The target is a DUF3013 family protein from Carnobacteriaceae.

Target sequence: MKTRQLSEYIQQALTEMQPNFQWKVVQNSEQHIVEVFFTFKVDVDKDVQVQDSEGKLNEPGVIQFEDAIAFYDPAISHASPQHYLQAFEMNFRIGIEKGYVDAILKQLNIVATQGSAQLRDFAEDDTIGQFDLQWSERNFNGTLKTMKATNRYDRTYLKFADEKEESFIDKIKKEDESDSVERI

Starting minibinder sequence: MKKDVPSAYKANLEEFRAYSDEEIKEFFSQYADEERVLKIVESIREAQRLGYKYLIIALNGFSIN

Predicted complex (target, then binder):
């Protein structure tokens, strides 16, 4: 049976979820990372200037906040896990269970939905001096336990690379050897 | 794996007029490395010069395009 590609599954799941935030799935095959970016926009007063994480100034009147989660293999990937809201380790040879990804995306939707509302409060309320986008390991682990206990945890695997591409390459190599030997 | 750093900090620019560059550097050193802290100080002083009331500083997350 064909193993589905992780980035394709995430893209489809988020498309079907129709979340209230902008998102983008990026597969970086050179660094061996799957990244899921999400973006919030809120209006701010003319009296407020915004500096992004690189030290650049945003256009006036808007906060545009972006963060990401990532999937990587510590043995292969060139990743900096501390740069993400959460970075999830996986073994790219084996893959990651679909149920685990489902729980991650469910938690991401909660975090992003609550985070968007909190960002708006932060922008509008002079008494709020900090905005902190939080990933709750307790809530995430609770979701995982519930899914497993109720038999709603899909244990089929998602892989970083498309298995057909790997198998196609192997098939071509075997056919070349057969053609060399068995041609009449 | 973000730790004890908030995603964003809102600097009240009038309050920060009371602080030296060194005091501001020391404050933001809890959130960012030296290179970033220098950029934050520069941005605070520029926002003050331009007459802004607040500077919102993204500390923990990806760049905004």

The structures and binding effects described here, however plausible, are computed and not measured.

The first candidate modifies the binder through Y52K, and its predicted affinity holds steady. The binder's Tyr52 lies against target Asp47, Val48 and Gln49. Lysine gives up Val48 but hydrogen-bonds to the backbone of target Lys46, perhaps an even trade. The starting design remains the current lead.

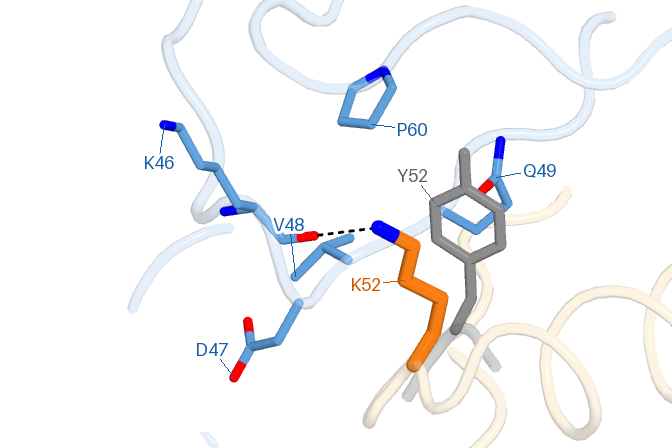
Y52K, with the old side chain in gray, the new one in orange, and target Lys46, Asp47, Val48, Gln49 and Pro60 in blue. Here and below, any dashes link polar atoms that lie close in one sampled model; a bond that most other predictions lack is treated as absent in the text.

Applied to the current lead, K2D is predicted to be neutral for binding. The binder's Lys2 forms a salt bridge with target Asp67 and touches Tyr84 and Leu85, whereas aspartate finds no lasting partner. These contacts near the binder's N-terminus apparently contribute little, and the change is not kept.

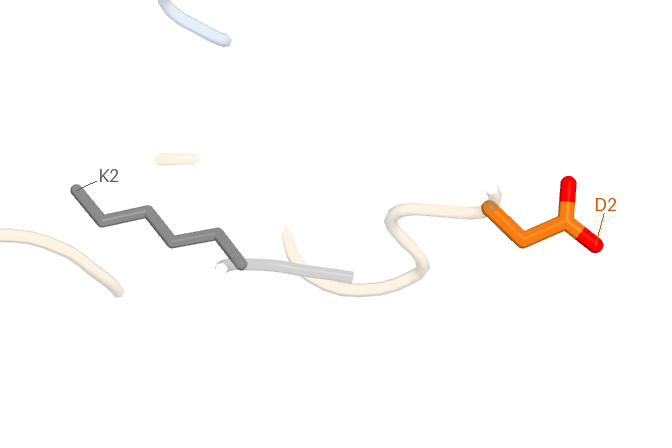
K2D, with the old binder laid onto the new pose and no target residue near enough to draw.

In the next candidate, A58G boosts predicted binding. Position 58, in the binder's second strand, keeps its backbone hydrogen bond to target Gln51 but stops touching Asp52 and Ser53, while binder Tyr54 gains a hydrogen bond to target Asp126. Removing the methyl group may let the strand settle more comfortably, though the contacts alone do not explain the gain. This becomes the current lead.

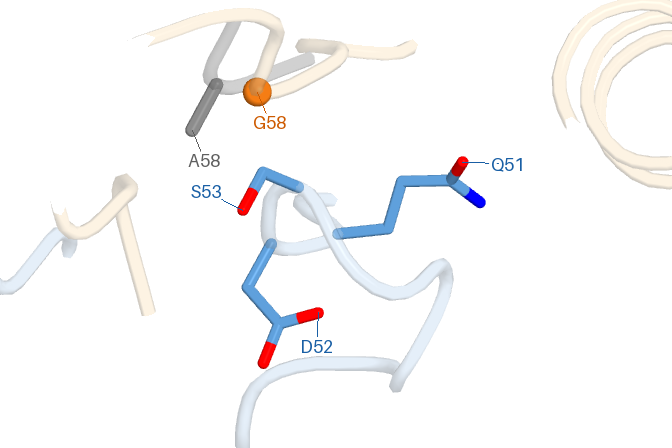
A58G beside target Gln51, Asp52 and Ser53.

With K10H, the binder's modelled affinity stays about level. Lys10, in its first strand, hydrogen-bonds to the backbones of target Phe122, Asp125 and Ile128. Of these bonds, histidine retains only that to Phe122, but it preserves the backbone pairing with target Gly129 and adds contact with Ala123 and Asp126. The extra packing may offset the lost bonds. Lys10 stays.

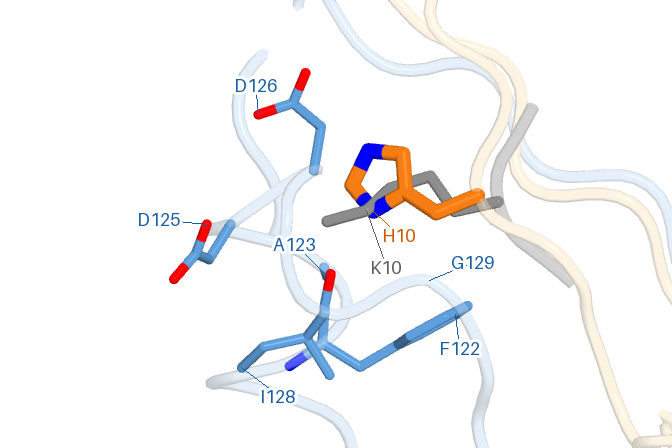
K10H among target Phe122, Ala123, Asp125, Asp126, Ile128 and Gly129.

R36V is predicted to be detrimental to binding. From the binder's third helix, Arg36 hydrogen-bonds to target Gln51 and the backbones of Asp52 and Ser53. Valine, short and nonpolar, makes no stable contact. The lost bonds may matter, as may valine's poor fit to helical geometry. The candidate is set aside.

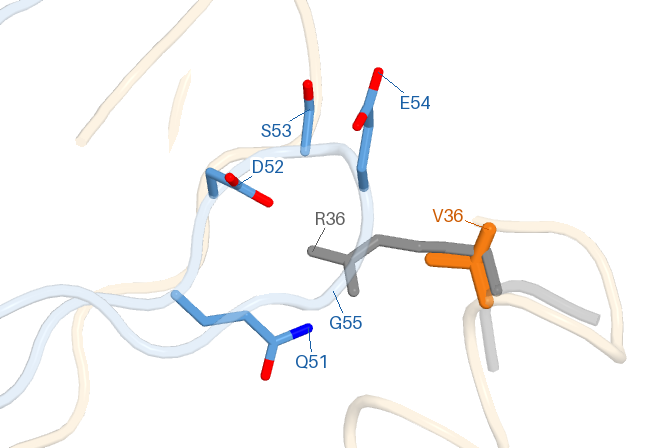
R36V near target Gln51, Asp52, Ser53, Glu54 and Gly55.

In the current lead, S7R strengthens computed binding. The binder's Ser7 rests against target Phe65 and Phe131 and pairs with the Phe131 backbone. Arginine keeps that pairing, leaves Phe65, and forms salt bridges with target Asp67 and Asp132. A long, positive side chain seems well matched to these acidic neighbours. S7R is carried forward with A58G.

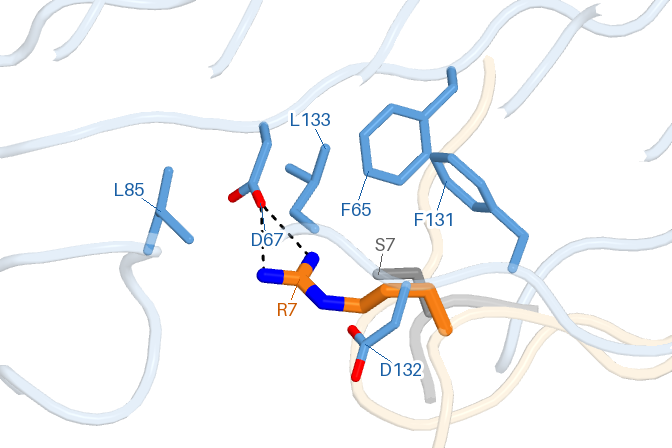
S7R with target Phe65, Asp67, Phe131 and Asp132.

The binder is next modified through I56S/N65S, and its predicted affinity falls. Its Ile56 sits against the hydrophobic target residues Val48, Val50 and Phe122, and serine loses both the Val48 contact and the backbone pairing with target Gln49. At the binder's C-terminus, Ser65 hydrogen-bonds to target Gln64, which Asn65 only grazes. A small polar residue in a hydrophobic patch is a plausible cause, but the changes are not tested separately. Neither is kept.

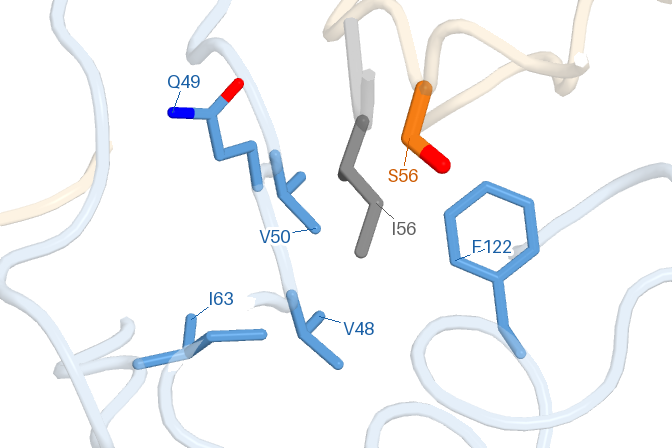
I56S with target Val48, Gln49, Val50, Ile63 and Phe122.

Applied to the current lead, R7A is expected to harm binding. Alanine preserves the backbone bond to target Phe131 and touches Phe65, much as serine does, but cannot form the salt bridges to Asp67 and Asp132. This supports the inference that arginine's charge and reach underlie its benefit. The binder keeps Arg7.

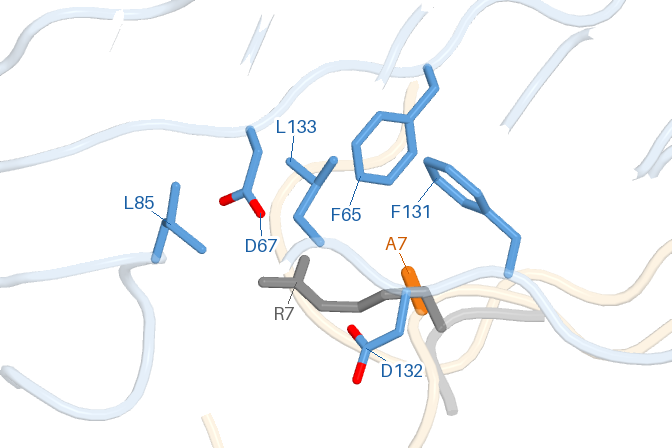
R7A with target Phe65, Asp67, Phe131 and Asp132.

In this binder, Y52R reduces predicted binding. Arginine stays against target Asp47 and Gln49 and hydrogen-bonds to the latter, but loses tyrosine's contact with Val48. Binder Ile56 also parts from target Val50. Since lysine gives up Val48 at no evident cost in the starting design, that loss alone is an unlikely explanation, and the disturbed strand packing may contribute. Tyr52 is retained.

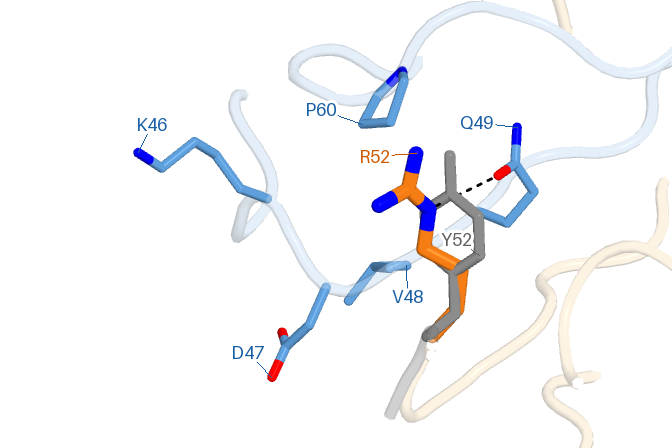
Y52R beside target Lys46, Asp47, Val48, Gln49 and Pro60.

With I56L, the binder's computed affinity drops. Leucine maintains the backbone pairing with target Gln49 and Gln51 and still touches Val50 and Phe122, but no longer Val48. Binder Ser63 also loses its backbone bond to target Glu66. Hydrophobicity alone seems insufficient here: isoleucine branches close to the backbone, which generally suits strands and may fit this patch better. The current lead stands.

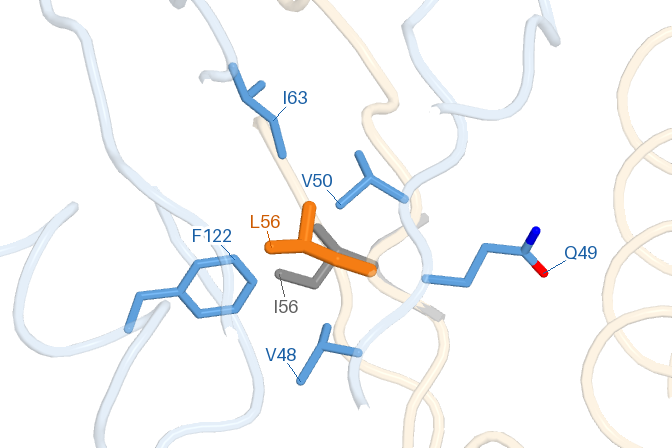
I56L among target Val48, Gln49, Val50, Ile63 and Phe122.

The pair M1L/R36E is predicted to be beneficial for binding. The binder's Met1 has no stable partner, whereas Leu1 makes a backbone hydrogen bond with target Gln82. Binder Arg7 also gains a bond to the backbone of target Leu133. Glu36 forfeits arginine's bonds to target Gln51, Asp52 and Ser53, so these appear dispensable in this setting. Glutamate suits a helix better than valine does, which might explain the contrast with R36V, but neither change can be credited alone. Both join S7R and A58G in the current lead.

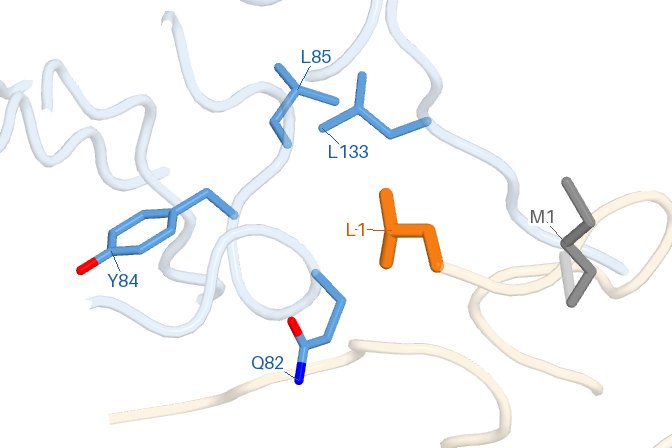
M1L, with the old binder laid onto the new pose, near target Gln82, Tyr84, Leu85 and Leu133.

In this new lead, K53L/L59S sharply reduces modelled binding. Binder Leu53 keeps lysine's backbone bond and contact with target Asp47, and position 59 only brushes target Ser53 before and after. Farther away, binder Leu1 loses target Gln82, and binder Arg7 loses target Leu133. The local contacts do not explain so large a drop or show which change is responsible. Both are discarded.

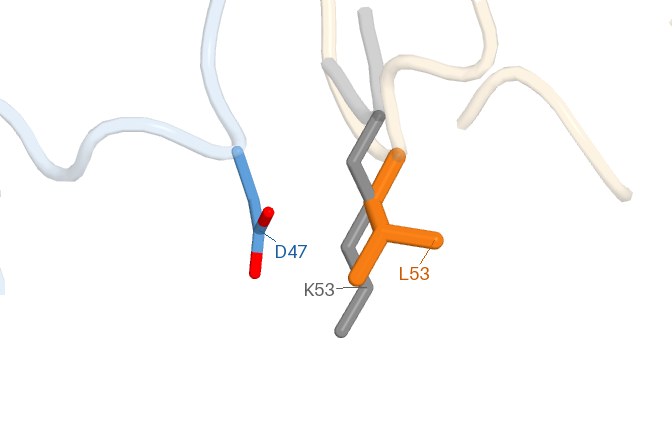
K53L beside target Asp47.

The binder is modified through A8G, and its predicted affinity falls steeply. Ala8, in its first strand, sets a methyl group against target Phe122. Glycine keeps the backbone bond to target Phe131 but loses that packing, and neighbouring binder Arg7 loses its hold on target Leu133. A small cavity and a more flexible strand could both contribute. Ala8 stays.

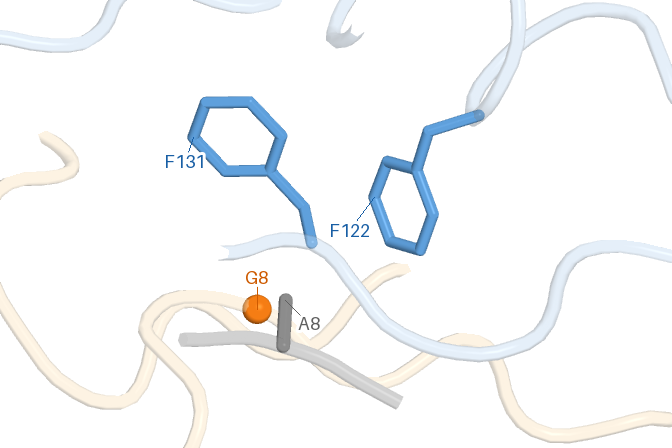
A8G with target Phe122 and Phe131.

Applied again, now to a lead carrying M1L/R36E, I56L is predicted to be strongly detrimental. This time leucine keeps all of isoleucine's target partners, including Val48, so losing that contact cannot account for both results. The losses lie elsewhere, between binder Arg7 and target Leu133 and between binder Phe62 and target Asp52. Leucine's shape may subtly alter how the binder sits. The change is dropped.

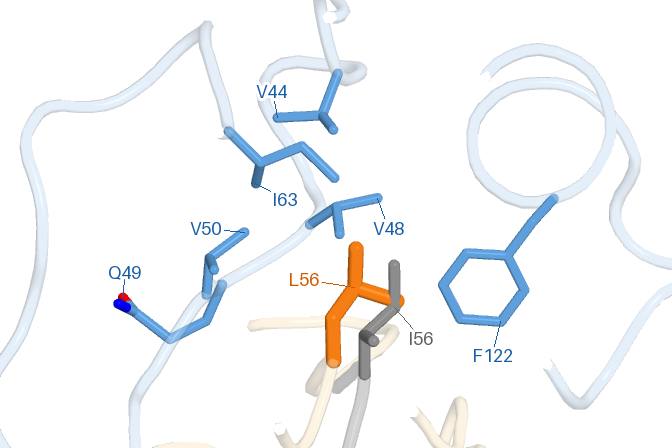
I56L with target Val44, Val48, Gln49, Val50, Ile63 and Phe122.

In the current lead, F62M greatly weakens predicted binding. The binder's Phe62 nestles against target Asp52, Phe65 and Phe131. Methionine preserves the backbone bonds to target Ser53 but, of those packing partners, retains only Phe65. Binder Arg7 again loses target Leu133. A flexible chain probably cannot replace a broad, flat ring among these aromatic residues. Phe62 is kept.

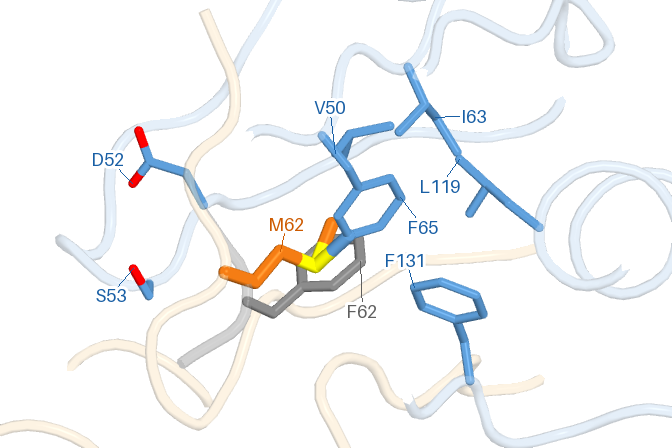
F62M among target Asp52, Ser53, Phe65 and Phe131.

The best design overall carries M1L/S7R/R36E/A58G. It is predicted to bind far better than the starting design, and its interface is modelled with confidence.

Final sequence: LKKDVPRAYKANLEEFRAYSDEEIKEFFSQYADEEEVLKIVESIREAQRLGYKYLIIGLNGFSIN

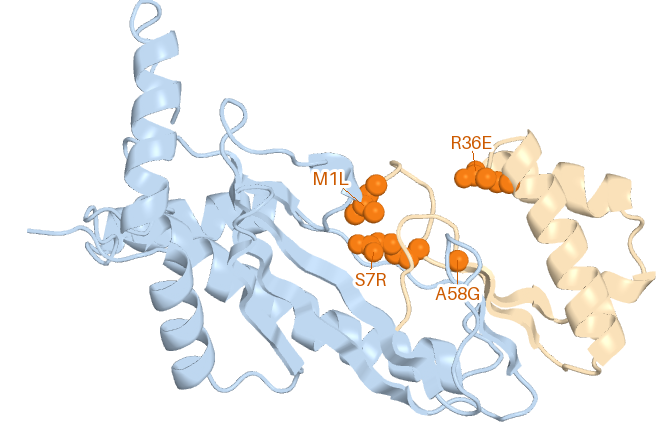
The final complex, with the target in pale blue, the binder in pale orange, and side chains that differ from the start as orange spheres.

The predictions favor a binder that pairs backbone to backbone with the target, its first strand and adjoining loop along target Gly129 and Phe131, and its second strand along Asp47, Gln49 and Gln51. On that frame, they favor a long, positive side chain at binder position 7 near target Asp67 and Asp132, and alanine's methyl at 8 against target Phe122. They also favor isoleucine at 56 against target Val48, Val50 and Phe122, glycine at 58, and an aromatic ring at 62 against target Phe65 and Phe131. Binder Leu1 and Glu36 are supported only as a pair, while K2D, K10H and Y52K appear tolerated.

The predictions argue against shortening binder Arg7, glycine at 8, valine at 36, arginine at 52, and the combinations I56S/N65S and K53L/L59S. Even the mild-looking I56L and F62M are disfavored, which suggests that this target's hydrophobic patches select for side-chain shape as well as nonpolar character.